# Antibody designs against BolA

A histidine on a helix of the bacterial cell division protein BolA marks this binding site, with leucine, valine and tyrosine along the same helix and a strand nearby.

Target sequence: MTADNIRQKLEEAFKPELIEIIDHSAAHAGHAGNKGGGHFHVTLVSTQFEGKSLVQRHQLVYQALGDMMKDEIHALGINALTPSENS

Starting antibody Fv: VH: QVQLQQSGPRLVRPSQTLSLTCAISGDSINSKDYLWSWIRQSPSRGLEWLGRTTFWKSWENDYAVSVKSRITVNPDTSRNQFTLQLNSVTPEDTALYYCARHTFVNGYIHSDFAYWGQGTLVTVSS VL: QSALTQPASVSGSPGQSITISCTGTSSDVIGMISISWYQQHPDKAPKVLLYEVDERPSGVSSRFSGSKSGNTASLTISGLQAEDQADYHCSSLIYDFTVVFGGGTKLTVL

Co-folded model of the target and the binder:
């Protein structure tokens, strides 16, 4: 559910060559899941990250997710790569 | 184990540059897991984050909007330290200045300042 | 004015539970990113109690817990003790991944 929405927003924003989403909420049972917020890790490969700093890449991902960061996501690990960094 | 030791003058005249140094022991400044920040505290404004330096592919700096035009944070890998330079100071820059470390681990940028320097009270006055 | 609003003071008696709020007050505080809480005793540097809303570092008592709902984060201290009397600060990353602190809350233990 939340992971599907994350995927949709990130695919629309970045047109990634690779997207992997790991839901860590089950590993923290009784924590984030009880309050409606989750722990996720995303790996993205996209040309949209070319020339971007670490912080800029995080900003772009957070911007694409928008209001989801407010309620649905408590913690988000981001591994945002260019195609050349993924080779 | 990790310790942050501050040094620098405690009295600075208005319009001059405030300079402080934070020396790091027990860890390396160019570790990819950490971000190195300057934070100040005053009775009127509380805790204020000023800026940071971090090493990821290259050295990257981020600064608070309120001081962005006047601040520089510089890493020095050979001495394992980083510095704060704040230009054109006024009495409103009088504060207790801290250096601190926070983490970038597993793709998370945290505001988890776990290690702090001892603090340096800097007074800006004529 | 801080982008994060905390009550100026709260009080409680030993053994009670108290809660300190931290509310994002501008559009720049998107989702209260990477919320942390700090305890500060007089003349000491702040000590991190919680990060990522509810993660507790090793060595921090389980009496400290955190939560978030919408644009408000909360620190709860259960089993209040005299040594809990201190200032408490919240912090967040904002949209450009710079850091802001709340104005702080003075906790008095009666």
């Amino acid at each position: 559910m939340t992971a599907d929405n994350i995927r949709q927003k990130l695919e629309e924003a970045f047109k990634p060559e690779l997207i992997e989403i790991i839901d860590h909420s089950a590993a923290h049972a009784g924590h984030a899941g009880n309050k409606g917020g989750g722990h996720f890790h995303v790996t993205l490969v996209s040309t949209q990250f070319e020339g971007k700093s670490l912080v800029q890449r995080h900003q772009l991902v957070y911007q694409a997710l928008g209001d989801m960061m407010k309620d649905e996501i408590h913690a988000l690990g981001i591994n945002a790569l260019t195609p050349s960094e993924n080779s | 184990q990790v310790q942050l030791q501050q040094s620098g003058p405690r009295l600075v005249r208005p319009s001059q540059t405030l300079s402080l140094t934070c020396a790091i022991s027990g860890d390396s400044i160019n570790s990819k897991d950490y971000l190195w920040s300057w934070i100040r505290q005053s009775p009127s404004r509380g805790l204020e984050w000023l800026g940071r330096t971090t090493f990821w592919k290259s050295w990257e700096n981020d600064y608070a909007v309120s001081v962005k035009s006047r601040i520089t944070v510089n890493p020095d890998t050979s001495r394992n330290q980083f510095t704060l330079q704040l230009n054109s100071v006024t009495p409103e820059d009088t504060a207790l200045y801290y250096c601190a470390r926070h983490t970038f681990v597993n793709g998370y940028i945290h505001s988890d300042f776990a290690y702090w320097g001892q603090g340096t009270l800097v007074t800006v006055s004529s | 004015q801080s982008a994060l609003t905390q009550p100026a003071s709260v009080s409680g008696s030993p053994g009670q539970s108290i809660t300190i709020s931290c509310t994002g007050t501008s559009s720049d505080v998107i989702g209260m990113i990477s919320i942390s809480w700090y305890q500060q005793h007089p003349d000491k540097a702040p000590k991190v109690l919680l990060y990522e809303v509810d993660e507790r570092p090793s060595g921090v008592s389980s009496r400290f817990s955190g939560s978030k709902s919408g644009n408000t984060a909360s620190l709860t201290i259960s089993g209040l003790q005299a040594e809990d009397q201190a200032d408490y600060h919240c912090s967040s990353l904002i949209y450009d991944f710079t850091v802001v602190f709340g104005g702080g809350t003075k906790l008095t233990v009666l």

Numbering is sequential along each chain, not by an antibody scheme. Every structure and binding outcome here is predicted, not measured.

## Heavy-chain F104Y with light-chain I33F/D96T

Is predicted binding stronger or weaker than at the start?

Result: Much stronger. Heavy-chain Y104 still rests on target L54 and H58, and its added hydroxyl allows a hydrogen bond to the I78 backbone. Light-chain residue 33 trades target Y62 for H74 and A75, while the backbone of light-chain T96 bonds to target Q59. No single replacement can be credited; all three carry forward as the running best.

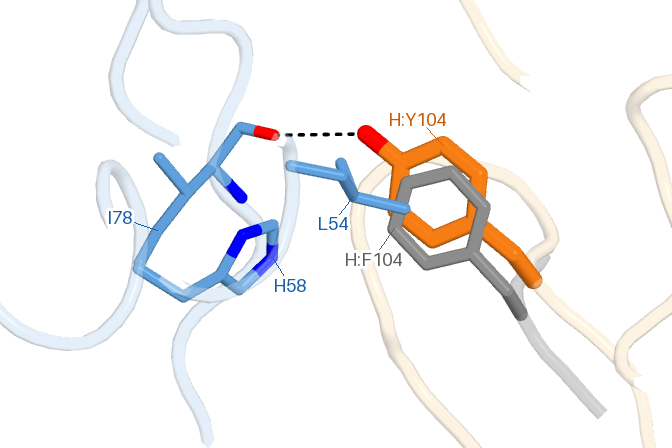
Heavy-chain F104Y (old side chain gray, new orange) beside target L54, H58 and I78 (blue). Dashes in these pictures mark polar contacts in a single prediction; the discussion ignores those that don't recur across predictions.

## Heavy-chain I109T with light-chain T96D

Does this pair leave binding unchanged?

Result: No, predicted binding falls sharply. Heavy-chain T109, smaller and more polar than isoleucine, bonds to target Y62 but leaves L54, and heavy-chain Y104 loses its hydrogen bond. Light-chain D96 keeps the backbone bond to target Q59. Lost hydrophobic contact or the added charge may be responsible.

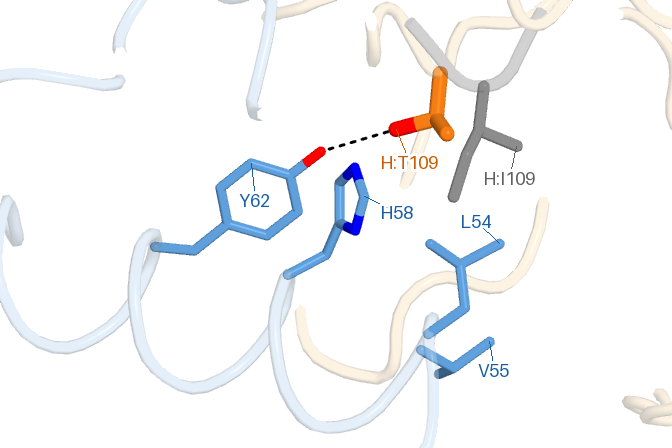
Heavy-chain I109T with target L54, V55, H58 and Y62.

## Light-chain V53M/F97V

What's the verdict on these replacements?

Result: Neutral. Predicted binding is about equal, so the running best stays. Light-chain residue 53 makes no lasting contact either way. Light-chain V97 retains target V55 and Q59 but misses H58 and Y62; a new bond from light-chain D54 to target H31 may compensate.

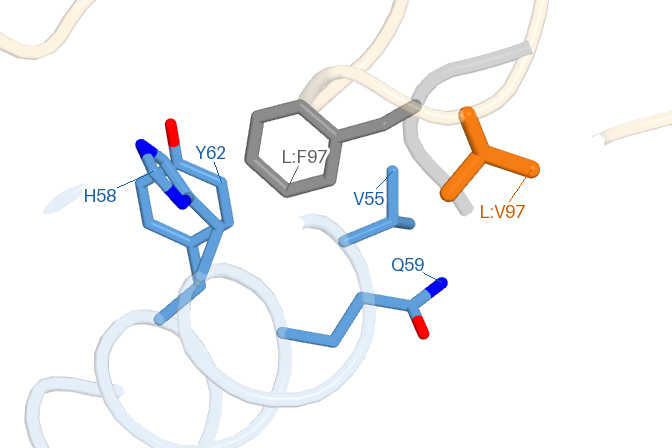
Light-chain F97V with target V55, H58, Q59 and Y62.

## Heavy-chain G107R

Which word fits this design's binding: stronger or weaker?

Result: Weaker, by a large predicted margin. The glycine bonds backbone to backbone with target I78. Arginine reaches target N79, but that backbone bond disappears and the antibody shifts. A bulky side chain probably hinders the loop's close approach to the strand.

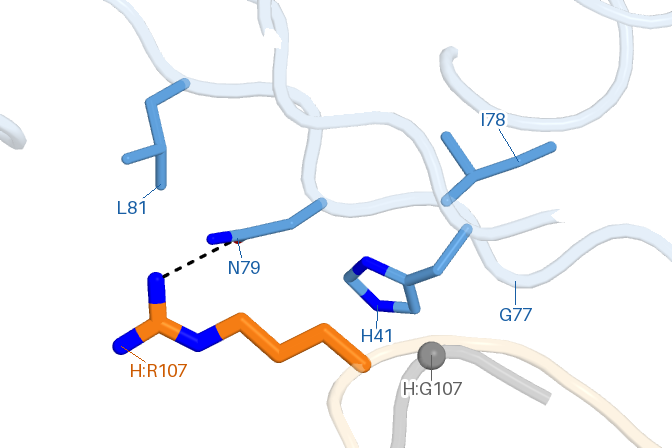
Heavy-chain G107R with target H41, G77, I78 and N79.

## Heavy-chain R52T with light-chain G31T/E55D

Is binding unchanged by these replacements?

Result: No, modelled binding drops steeply. These positions graze the target at most, yet the antibody moves, and heavy-chain Y104 and Y108 lose their bonds to the target's I78 and G77 backbone. The effect seems indirect.

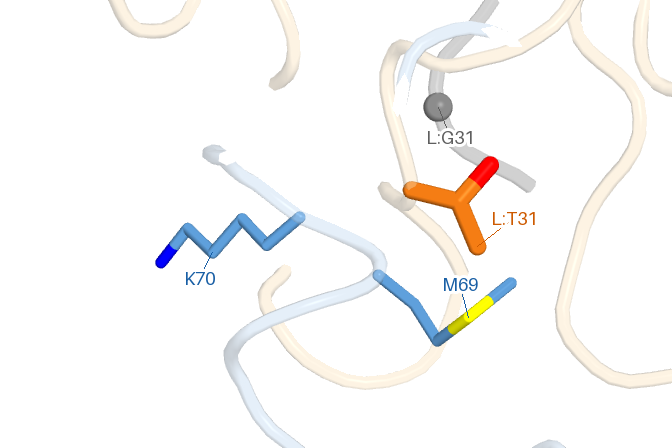
Light-chain G31T with target M69 and K70.

## Heavy-chain W56F/E60D with light-chain F33T

What's the verdict on this combination?

Result: Unfavourable, with far weaker predicted binding. Heavy-chain F56 loses target S53, heavy-chain D60 loses the bond to target L54's backbone, and light-chain T33 loses target A75. Each side chain shrinks, so reduced reach is a plausible cause.

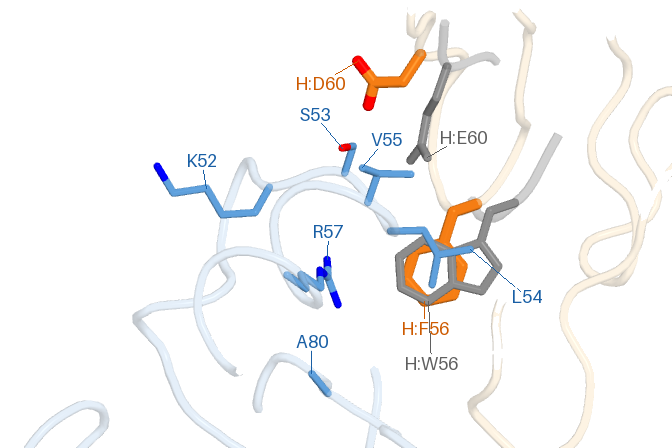
Heavy-chain W56F/E60D with target S53, L54 and R57.

## Heavy-chain R52V

Pick the word for this design's binding: stronger or weaker?

Result: Weaker, in the prediction. Arginine only brushes target V55, yet with valine the antibody repositions, losing bonds to the target's G77 and I78 backbone. The design containing heavy-chain R52T also shifts, suggesting that arginine helps organise the binding loops.

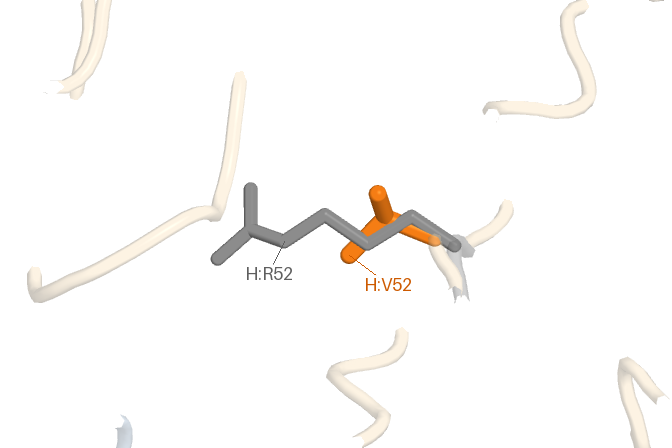
Heavy-chain R52V, with the old binder laid onto the new pose and no target residue near enough to draw.

## Light-chain F97R

Does this replacement leave binding unchanged?

Result: No, expected binding plunges. Phenylalanine lies against target V55, H58, Q59 and Y62; with arginine, the complex cannot be modelled reliably. Since valine appears tolerated, the likely problem is a long, charged side chain on a partly hydrophobic patch, rather than the missing ring.

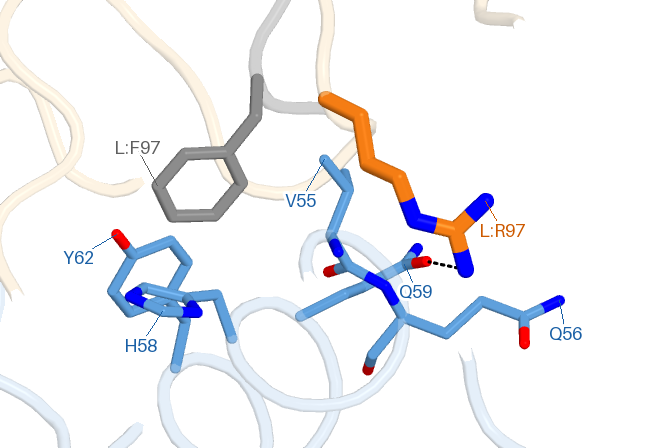
Light-chain F97R with target V55, H58, Q59 and Y62.

## Heavy-chain K57A/Y104T with light-chain I30L

How does this design fare?

Result: Unfavourably, with much weaker predicted binding. In the running best, heavy-chain K57 meets target E85, heavy-chain Y104 bridges helix and strand, and light-chain I30 touches target Y62. Threonine is probably too short for that bridge, but no dependable structure emerges and the replacements cannot be separated.

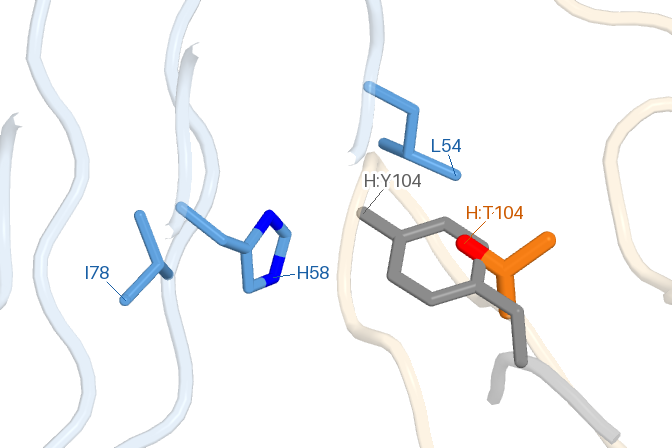
Heavy-chain Y104T with target L54, H58 and I78.

## Heavy-chain G107L with light-chain F97Y

Is binding stronger or weaker with this pair?

Result: Predicted binding is weaker. Heavy-chain L107 lies along the target strand and keeps the I78 bond, but loses the one to H58. Light-chain Y97 gives up target Y62. Heavy-chain Y104 and Y108 also lose their strand bonds, which hints that leucine disturbs the loop.

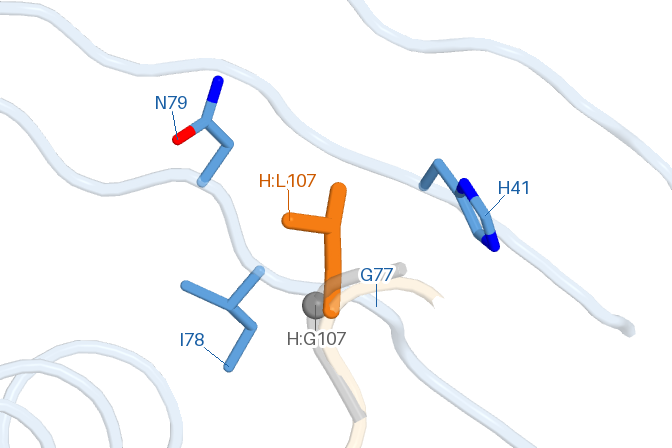
Heavy-chain G107L with target H41, G77, I78 and N79.

## Heavy-chain E60N/G107S/I109Y

Do these replacements leave binding as it is?

Result: No, computed binding goes far down. Heavy-chain N60 lets go of target S53 and L54, heavy-chain S107 loses the bond to target H58, and heavy-chain Y109 leaves the helix for target L76. The antibody shifts, and any of these losses could contribute.

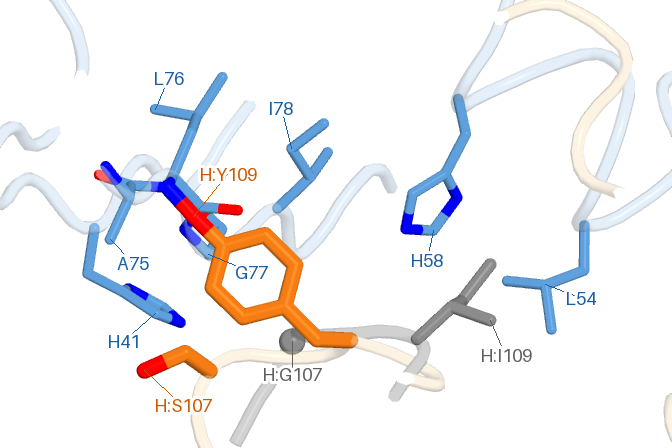
Heavy-chain G107S/I109Y with target L54, H58, L76 and I78.

## Heavy-chain E60L

What's the verdict on leucine here?

Result: Unfavourable, with far weaker predicted binding. Glutamate touches target S53 and bonds to the L54 backbone at the helix's start, where exposed amide groups suit a carboxylate. Leucine cannot make that bond, a likely explanation, although this design's placement is uncertain.

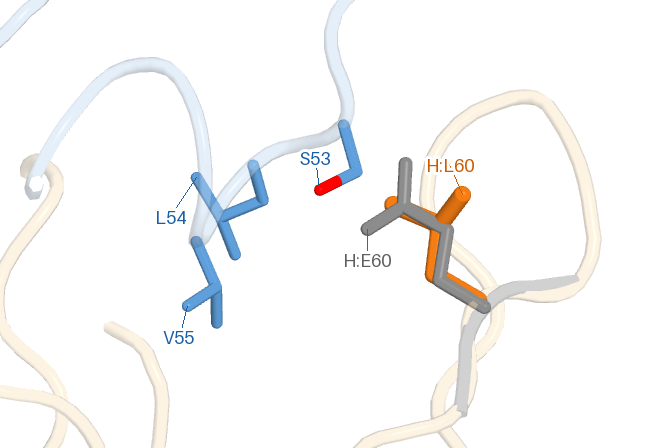
Heavy-chain E60L, laid onto the earlier design's pose, with target S53, L54 and V55.

## Heavy-chain W56N

Stronger or weaker: which describes binding with asparagine?

Result: Much weaker, as modelled. Tryptophan spreads across target S53, L54 and R57. The new design yields no trustworthy arrangement, but small, polar asparagine presumably cannot replace that broad surface.

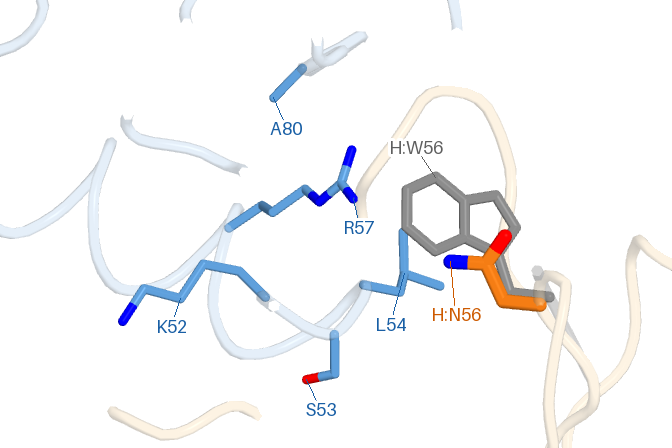
Heavy-chain W56N, laid onto the earlier design's pose, with target S53, L54 and R57.

## Heavy-chain Y108I

Does isoleucine leave binding unchanged?

Result: No, predicted binding goes up, and this design becomes the running best. Isoleucine keeps target L76 and G77 but gives up A75 and the G77 backbone bond. A compact hydrophobic side chain may fit the strand better, though the contacts alone do not explain the gain.

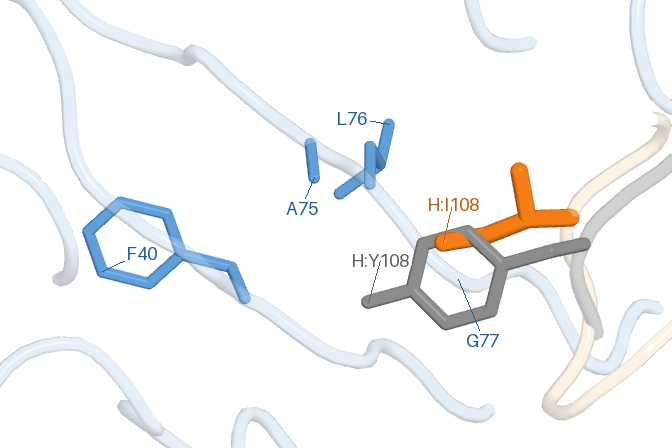
Heavy-chain Y108I with target F40, A75, L76 and G77.

## Heavy-chain N106D with light-chain Y95H

What's the verdict on this pair?

Result: Favourable: predicted binding improves, and both replacements join the running best. Before and after, heavy-chain residue 106 only skims target H41, G77 and I78, and light-chain residue 95 grazes target Q59. The contacts offer no explanation.

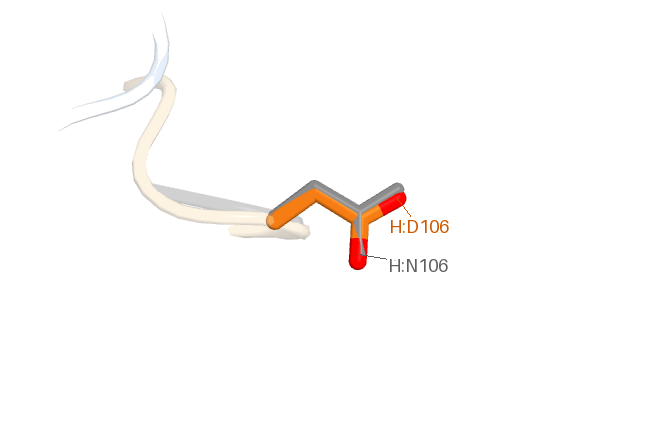
Heavy-chain N106D, with no target residue close enough to draw.

## Heavy-chain D106L/H110P with light-chain F33I

Is this design's binding stronger or weaker?

Result: Far weaker, by prediction. Contacts at the replaced positions hardly change: light-chain residue 33, by now against target Y62, stays there. However, heavy-chain Y104 loses its bond to target I78, perhaps because proline constrains the loop.

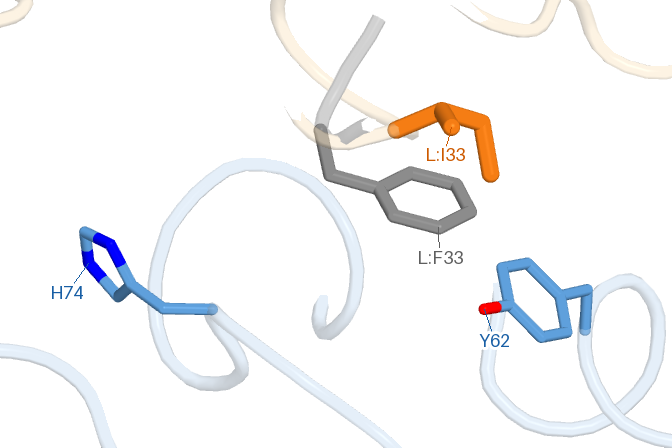
Light-chain F33I with target Y62 and H74.

## What BolA wants from a binder

The best design carries heavy-chain F104Y/N106D/Y108I and light-chain I33F/Y95H/D96T, and is predicted to bind far better than the start.

Its sequence: VH: QVQLQQSGPRLVRPSQTLSLTCAISGDSINSKDYLWSWIRQSPSRGLEWLGRTTFWKSWENDYAVSVKSRITVNPDTSRNQFTLQLNSVTPEDTALYYCARHTYVDGIIHSDFAYWGQGTLVTVSS VL: QSALTQPASVSGSPGQSITISCTGTSSDVIGMFSISWYQQHPDKAPKVLLYEVDERPSGVSSRFSGSKSGNTASLTISGLQAEDQADYHCSSLIHTFTVVFGGGTKLTVL

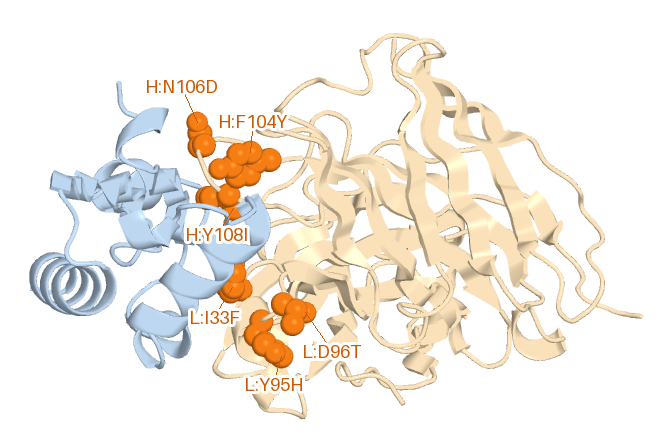
The final complex, with the target pale blue, the binder pale orange and side chains that differ from the start as orange spheres.

At the start of the target helix, the predictions favour a broad aromatic at heavy-chain 56 and a glutamate at heavy-chain 60 that reaches target L54's backbone. Around target H58 and the neighbouring strand, they favour a heavy-chain loop with glycine at 107 and isoleucine at 108. Tyrosine at 104 and isoleucine at 109 complete that surface, though both are tested only in combinations. Light-chain 97 appears to suit a hydrophobic side chain, phenylalanine or valine.

The predictions disfavour arginine at light-chain 97, bulk at heavy-chain 107 and replacing heavy-chain R52, despite its slight contact. Weaker designs often lose hydrogen bonds to the target backbone at L54 or I78, so these look worth preserving.